Mutating a nanobody against a Streptomyces N-acetyltransferase

The target is an N-acetyltransferase from Streptomyces: MTRHPRSTRPESGAAPAFHATSAGRPAGPRELLIRDAADREIGRIEFRLCRACGTGHVESVTVAPSWQGQGLAREALHRILPDDLALTWTTSRQTGQGRAFFAAVTEETGIDFPAGQPGCVHLREPG

The starting nanobody and first baseline, numbered sequentially along its chain, is: DVQLQASGGGSVQAGGSLRLSCVASQNIFSMIAMGWYRQVPGSQRERVALINRVKTKYAGSVEGRFTISRDNAKNSIYLQMNNLKPEDSAVYYCRALYYGEYWGQGTQVTVSS

Structure prediction before any mutation:
């Protein structure tokens, strides 16, 4: 039984795919890409993780307008969270929509995502 | 998929205690969060308690009376409910968040005055 209660009738080939890139170095820039059935990018999260300091930073969350309202950003955010380590997160400046998004995520996960500077120097190093 | 089995509901008099259990089919340490929600007919489910790797959170109406806990070795979370009140009567649901949202079957708690 699929645990997809968000949709009762998904179309064939309609489910987007999520693809994480590797950082070129520890704490380097990373992306989680969201692609449609035709392999076109329809969203992404740009972020960094510093496992040594236990910190994470979300730089941006983007979903194409025609794909918004389907929980894709929420699912993408869940996927960037390590499954073996709890991190302290910050984000770049949040728009009103961004504040609502992160508030909802905080409500469901208990994880805070305040806007602010990255939590350690490693997250601020150039590329 | 994550499957959740909730148990421990029942009937008690006001002031009494109950302990709910929820067993997950997978390693609960990997989950983003787990929690207990409750619902009375005609209302939305409300979060009662939440636990993640770092902290717990409670609804204001149950703070100080309910305690959520976890046992990673048994893949289980618990809700110890003390000093129960009639307004705590509801169907209680276990929830897990792990690359998707998963719910257990409800367990009825009935508190008589």
């Amino acid at each position: 039984m699929t645990r997809h209660p968000r949709s009762t009738r998904p179309e064939s080939g309609a489910a987007p795919a999520f693809h994480a890139t590797s950082a070129g170095r520890p704490a380097g820039p990373r992306e989680l890409l969201i692609r449609d059935a035709a392999d076109r990018e329809i969203g992404r999260i740009e972020f960094r993780l510093c496992r040594a300091c236990g910190t994470g930073h979300v730089e941006s969350v983007t979903v194409a307008p025609s794909w918004q309202g389907q929980g894709l950003a929420r699912e993408a955010l869940h996927r960037i969270l390590p499954d073996d380590l709890a991190l302290t997160w910050t984000t770049s400046r949040q728009t009103g929509q961004g504040r609502a998004f992160f508030a909802a995520v905080t409500e469901e996960t208990g994880i805070d995502f305040p806007a602010g500077q990255p939590g350690c120097v490693h997250l601020r190093e150039p590329g | 998929d994550v499957q959740l089995q909730a148990s421990g509901g029942g009937s008690v008099q006001a002031g009494g205690s109950l302990r709910l259990s929820c067993v997950a089919s997978q390693n609960i340490f990997s989950m983003i969060a787990m929690g207990w929600y409750r619902q009375v007919p005609g209302s939305q489910r409300e979060r009662v308690a939440l636990i993640n790797r770092v902290k717990t959170k409670y609804a204001g109406s149950v703070e100080g009376r309910f305690t959520i806990s976890r046992d990673n070795a048994k893949n289980s979370i618990y809700l110890q409910m003390n000093n129960l009140k009639p307004e705590d009567s509801a169907v209680y649901y276990c929830r897990a968040l792990y690359y998707g949202e998963y719910w257990g079957q409800g367990t009825q708690v009935t508190v008589s005055s």

All structures, and whether each change helps or hurts binding, are computed predictions that no measurement has confirmed.

1. Problem: What happens when F29P/R53Q/Y99R changes one residue in each of the nanobody's three binding loops? Solution: The design is predicted to be very harmful, and it has no reliable docked position. In the baseline, binder F29 rests on target D84, R53 hydrogen-bonds to the target backbone at P82 and D83, and Y99 lies against the target's helical H78 and R79. Arginine at 99 might be repelled by R79, but no single mutation can be blamed.

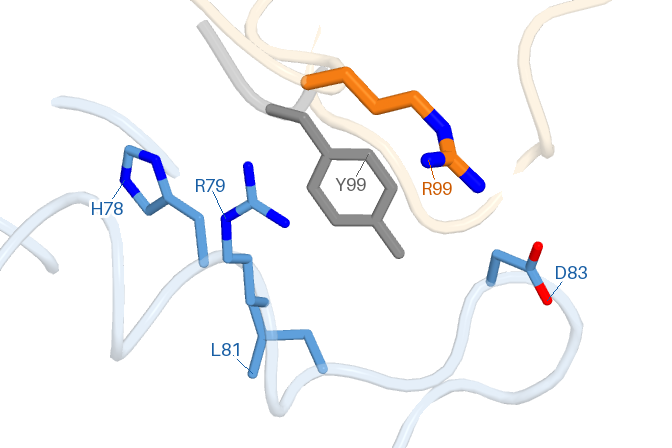
Y99R is shown with target H78, R79, L81 and D83, with the old side chain in gray, the new one in orange and the target's residues in blue. Each close-up shows one of several predicted models, with close polar atoms joined by dashes; the discussion ignores those that don't recur across predictions.

2. Problem: How does F29Y, which adds one hydroxyl group in CDR1, compare with the baseline? Solution: It underperforms badly in silico. The binder's phenylalanine packs against D84 in a target loop, whereas the tyrosine design cannot be placed with confidence. The ring may have no room for an extra atom, although this one contact hardly explains so large a loss.

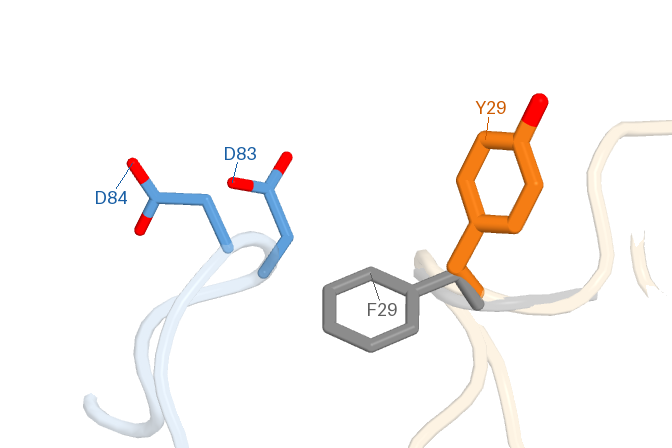
F29Y is shown with target D83 and D84.

3. Problem: What if F29Y/S30Q/Y102N combines that tyrosine with a neighboring glutamine and an asparagine in CDR3? Solution: This design is far less likely to bind, by the model, and its placement is again uncertain. Binder S30 only grazes target D83 in the baseline, and Y102 has no lasting contact. F29Y is damaging enough alone, so we learn only that the other mutations do not rescue it.

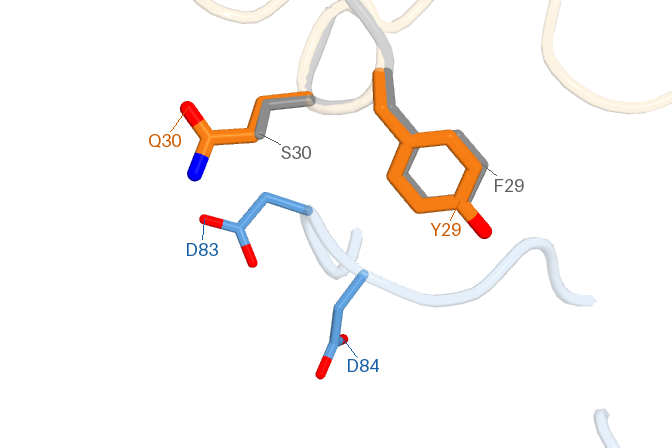
F29Y and S30Q are shown with target D83 and D84.

4. Problem: What does a larger, aromatic side chain do in CDR2, as in L50F? Solution: It is predicted to weaken binding sharply. Binder L50 sits against target E108 and T109 at the end of a helix, and with phenylalanine no convincing complex emerges. Both residues are hydrophobic, so the likely difficulty is fitting a broad, rigid ring where a branched chain was.

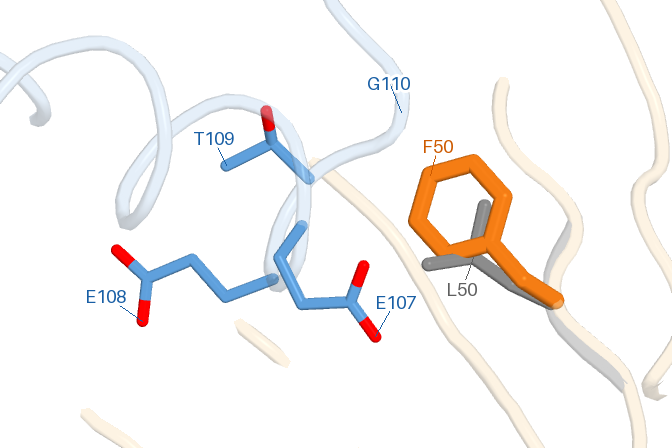
L50F is shown with target E107, E108, T109 and G110.

5. Problem: How does the CDR1 mutation F29P fare by itself? Solution: It comes out far behind in the prediction, with no dependable binding arrangement. Proline removes the aromatic ring that meets target D84 and restricts the binder's backbone. Since tyrosine also does poorly, phenylalanine may matter as much for shaping CDR1 as for touching the target.

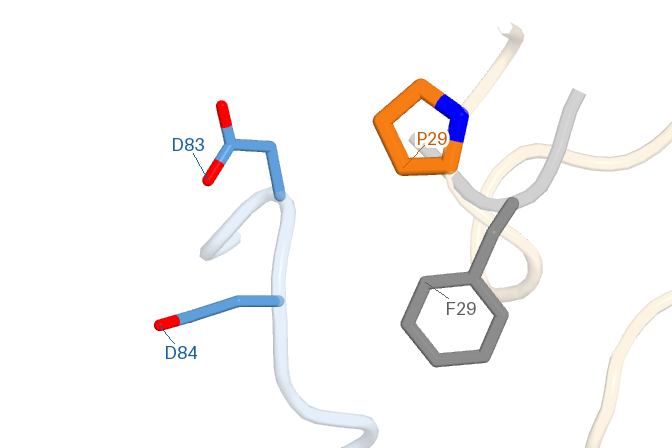
F29P is shown with target D83 and D84.

6. Problem: What follows when K57L trades a charged CDR2 side chain for a hydrophobic one? Solution: The mutation is predicted to be very harmful to this baseline. Binder K57 only brushes target T106, G110 and D112, yet the leucine design has no trustworthy position on the target. Such faint contacts do not explain the result.

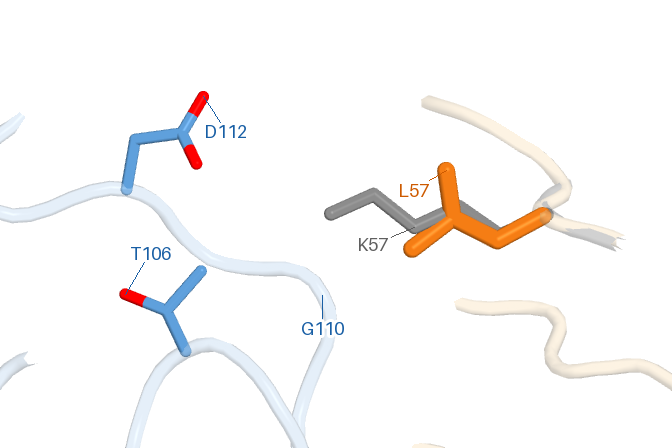
K57L is shown with target T106, G110 and D112.

7. Problem: What is the effect of removing a negative charge from CDR3 with E101V? Solution: It is predicted to be harmless but no better, so the baseline stays. Binder E101 makes marginal contact with target R74, and valine makes no consistent contact. An unfavorable approach between two positive residues, binder R95 and target R74, also disappears. These changes may be minor or may cancel.

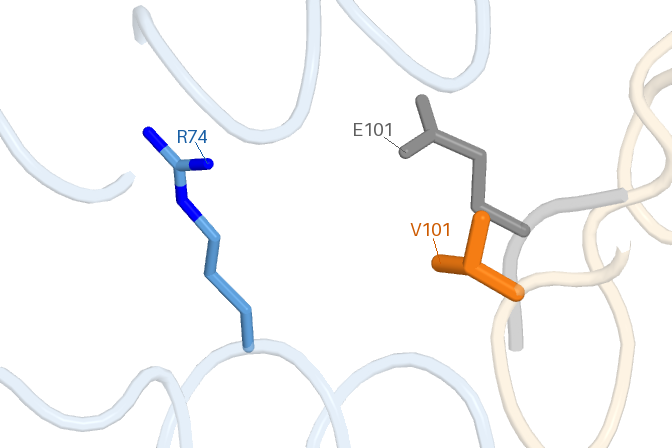
E101V is shown with target R74.

8. Problem: How does the design respond when L50A shrinks a CDR2 side chain to a methyl group? Solution: It underperforms by a wide margin in silico and finds no clear docking position. Alanine probably leaves a gap where the binder's leucine meets target E108 and T109. With a larger and a smaller residue both faring badly, position 50 appears to need a close fit.

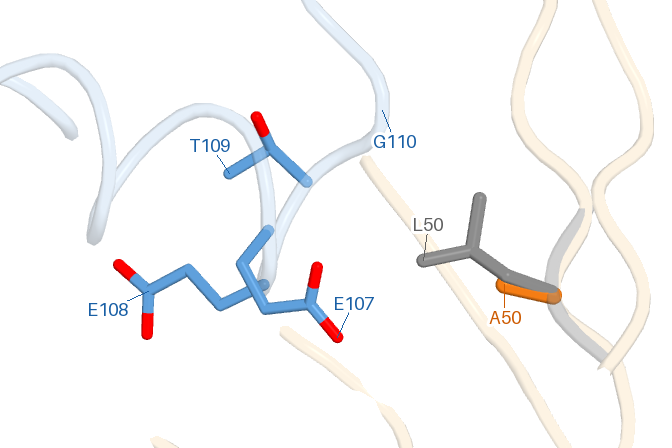
L50A is shown with target E107, E108, T109 and G110.

9. Problem: What does N52Y, a small amide exchanged for an aromatic ring in CDR2, do to the prediction? Solution: By the model, the nanobody becomes much less likely to bind. Binder N52 hydrogen-bonds to the target backbone at T109 and G110, where a helix gives way to a loop. The tyrosine design has no credible docked structure, plausibly because its polar group lies too far out to make those bonds.

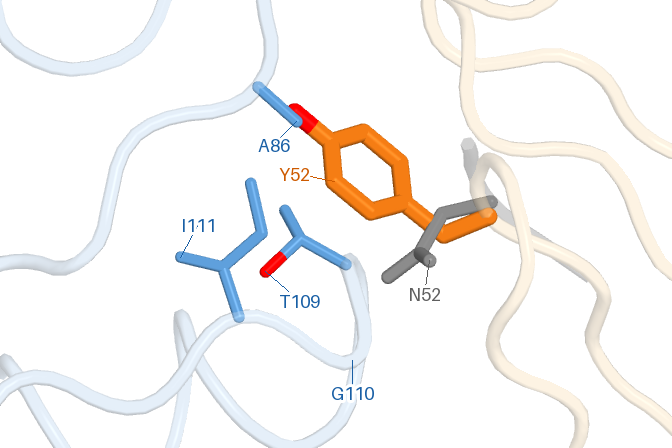
N52Y is shown with target A86, T109, G110 and I111.

10. Problem: How does R53V, at the next position in CDR2, compare? Solution: Binding is predicted to weaken greatly, and the model cannot settle on a complex. Binder R53 packs against target D83 and hydrogen-bonds to the backbone of P82 and D83. Valine has neither the reach nor the side-chain donors for this, and it gives up a positive charge that should suit this acidic loop.

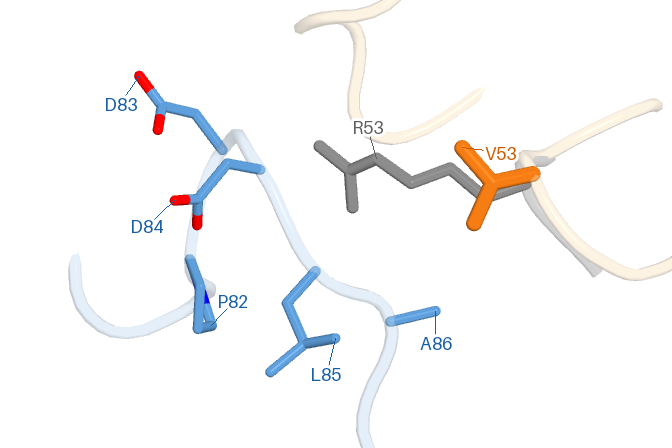
R53V is shown with target P82, D83, D84, L85 and A86.

11. Problem: What happens when V54Q puts a longer, polar side chain into CDR2? Solution: The design outperforms the baseline in silico. Binder V54 scarcely reaches A86 in the target loop, whereas glutamine packs against it. The added length probably closes a gap, while the amide can tolerate exposure to water. V54Q is carried forward in the new baseline.

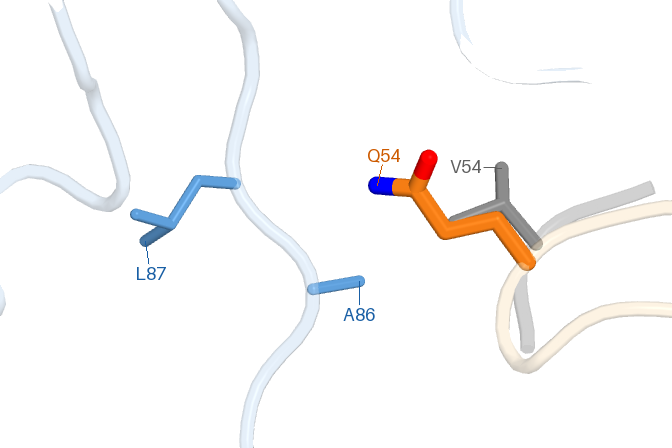
V54Q is shown with target A86 and L87.

12. Problem: How does I32L, which only moves a branch point in a CDR1 side chain, affect the new baseline? Solution: It falls far behind in the prediction. Binder I32 touches target H78, L81 and T109, spanning both sides of the site. Leucine keeps H78 and L81 but loses T109, and a new contact between binder R53 and target A86 does not compensate. Shape seems to matter here as well as hydrophobicity.

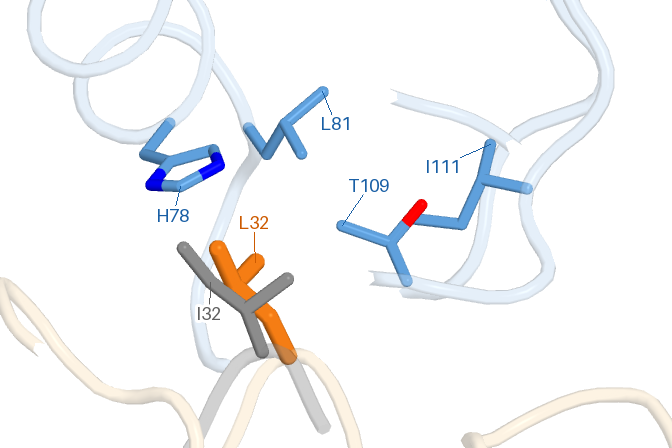
I32L is shown with target H78, L81, T109 and I111.

13. Problem: What comes of N52H/L97F/E101P, with one mutation in CDR2 and two in CDR3? Solution: The combination is predicted to be severely harmful and yields no reliable complex. In the baseline, binder N52 hydrogen-bonds to the backbone of target T109, L97 packs against H78 and E108, and E101 only skims R74. Two new rings could crowd the interface and proline could distort CDR3, but their effects cannot be separated.

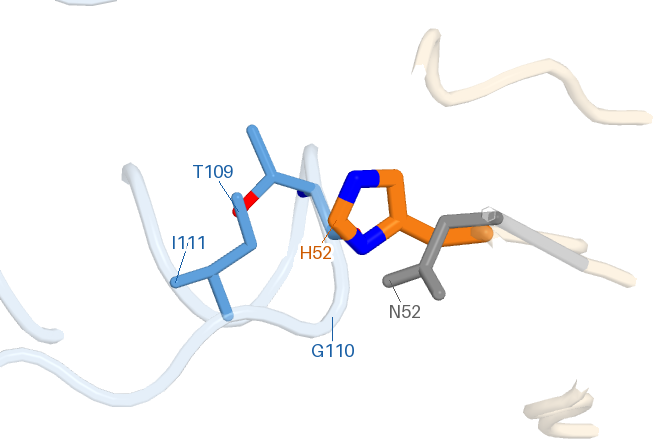
N52H is shown with target T109, G110 and I111.

14. Problem: What does A33K do by placing a long, charged side chain in CDR1? Solution: It makes the design far less likely to bind, by the model. The methyl group of binder A33 lies against target T109, and the lysine design cannot be docked with any certainty. Acidic target residues are nearby, but this spot probably lacks room for lysine and may bury its charge.

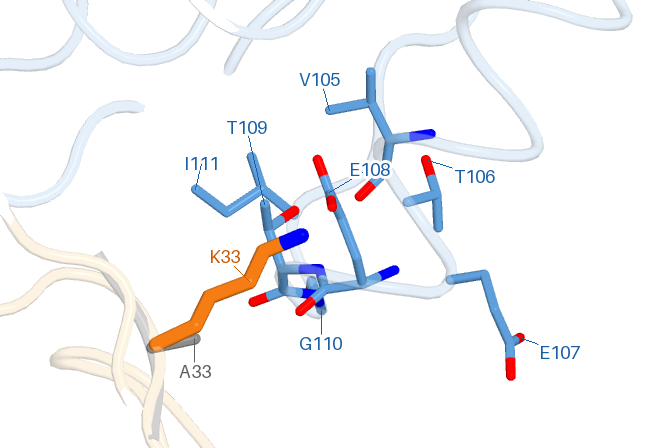
A33K is shown with target residues V105 through I111, including T109.

15. Problem: How does F29Y/L50T/Q54D, which makes a CDR1 position more polar and alters two in CDR2, perform? Solution: It underperforms heavily in silico, with no well-defined placement. The baseline has binder F29 on target D84, L50 on T109 and Q54 on A86. Threonine and aspartate both shorten packing side chains, and aspartate brings negative charge toward an acidic loop. F29Y was already damaging alone, so their share is unknown.

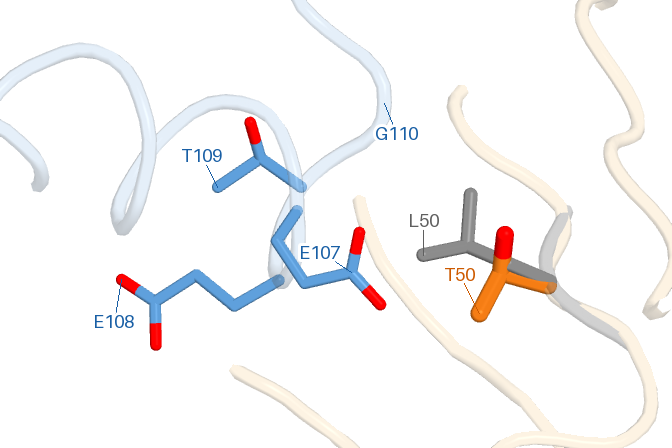
L50T is shown with target E107, E108, T109 and G110.

16. Problem: And what of F29Y/L50A/K55T, across the same two loops? Solution: It is predicted to weaken binding a great deal, leaving the complex unresolved. Besides altering the binder's contacts with target D84 and T109, it removes K55, which hydrogen-bonds to the G110 backbone and forms a salt bridge with D112. Threonine cannot supply that charge, but both accompanying mutations did poorly alone, so its own cost remains unclear.

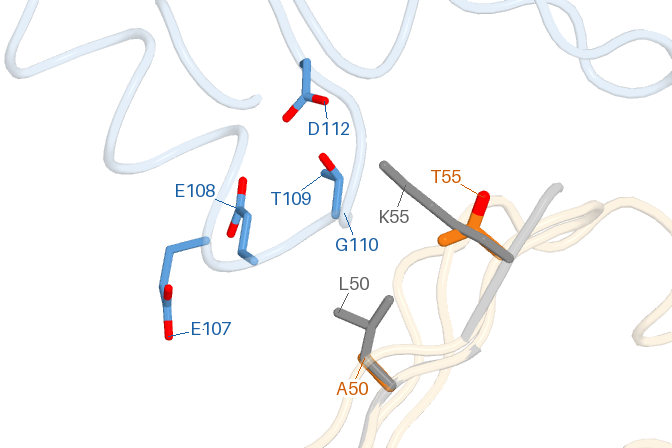
L50A and K55T are shown with target E107, E108, T109, G110 and D112.

17. Problem: What happens when Y98K replaces an aromatic CDR3 residue with a positive one? Solution: The mutation is predicted to be helpful. Neither tyrosine nor lysine holds a contact with the target, so direct contacts do not explain the gain. An effect on the shape of CDR3, or a distant attraction to the site's acidic residues, is possible. Y98K joins V54Q in the baseline.

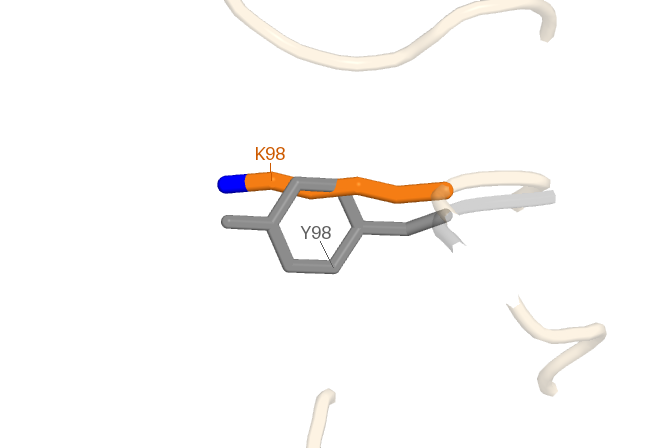
Y98K is shown with no target residue close enough to be drawn.

18. Problem: How does K57L in CDR2 behave now that the baseline carries V54Q/Y98K? Solution: It comes out about level in the prediction and is not kept. Binder K57 now packs against target G110, which leucine only grazes. Binder N52 loses a hydrogen bond to the G110 backbone, while L97 gains contact with T109, perhaps an even trade. The contrast with design 6 suggests that this mutation's effect depends on the surrounding sequence.

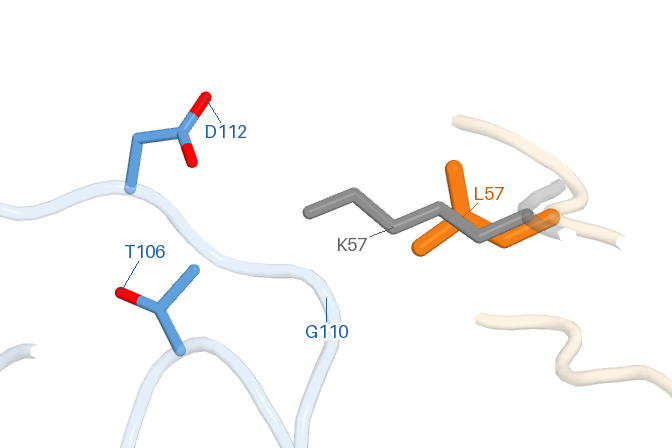
K57L is shown with target T106, G110 and D112.

19. Problem: What if K57L/G100R/E101S pairs that leucine with two mutations in CDR3? Solution: The design comes out ahead in the prediction, and all three mutations are kept. Binder L57 again only grazes target G110. Neither R100 nor S101 keeps a target contact, and the baseline's salt bridge from E101 to target R74 is gone. However, binder L97 gains packing on T109, and Y99 gains packing on E75 while exchanging its packing on H78 for a backbone hydrogen bond. K57L alone changed little, so the CDR3 mutations may help reseat the loop, though neither can be credited individually.

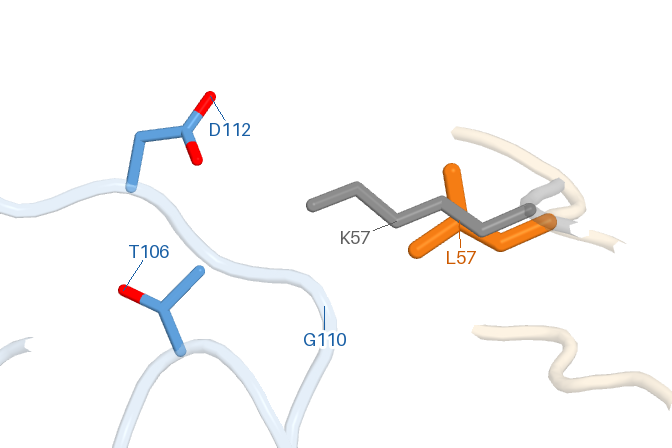
K57L is shown with target T106, G110 and D112.

The best design overall carries V54Q/K57L/Y98K/G100R/E101S. It has a confidently modelled interface and comes out far ahead of the starting nanobody in the prediction.

Its sequence is: DVQLQASGGGSVQAGGSLRLSCVASQNIFSMIAMGWYRQVPGSQRERVALINRQKTLYAGSVEGRFTISRDNAKNSIYLQMNNLKPEDSAVYYCRALKYRSYWGQGTQVTVSS

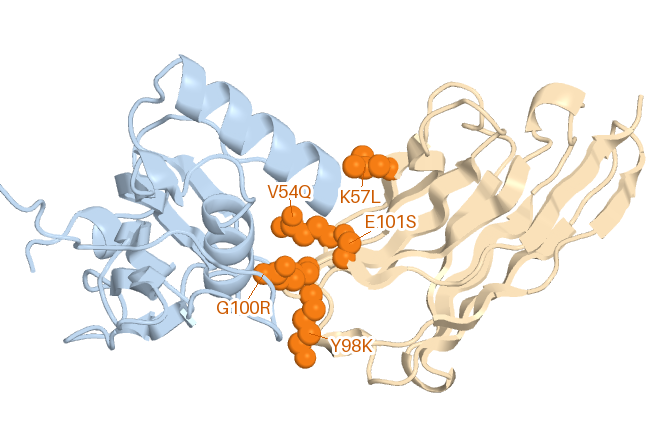
The whole final complex is shown with the target in pale blue, the binder in pale orange and the side chains that differ from the start as orange spheres.

What does this target want from a binder? The predictions favor closely fitted nonpolar side chains around target T109: binder I32, which also reaches H78 and L81, a small A33, and leucines at 50 and 97. Around these they favor polar groups that meet the target's backbone and acidic side chains. Binder N52 hydrogen-bonds to T109, R53 to P82 and D83, and R95 to E108. K55 bonds to G110 and pairs with D112, while framework R47 engages both the backbone and the charge of E107. Binder Q54 supplies the length to reach target A86, and Y99 lies along the helix bearing E75, H78 and R79. The case for R47, K55, R95, L97 and Y99 rests on modelled contacts, since none is mutated alone.

The predictions also favor keeping binder F29, although it is not among the final design's main contacts. They argue against resizing L50, rebranching I32, putting a long charged residue at 33 or a bulky ring at 52, and replacing R53 with a short nonpolar residue. The room for change lies at the margins, at binder positions 54, 98, 100 and 101 and, depending on the background, 57. There the favored designs extend one contact and make CDR3 more positive.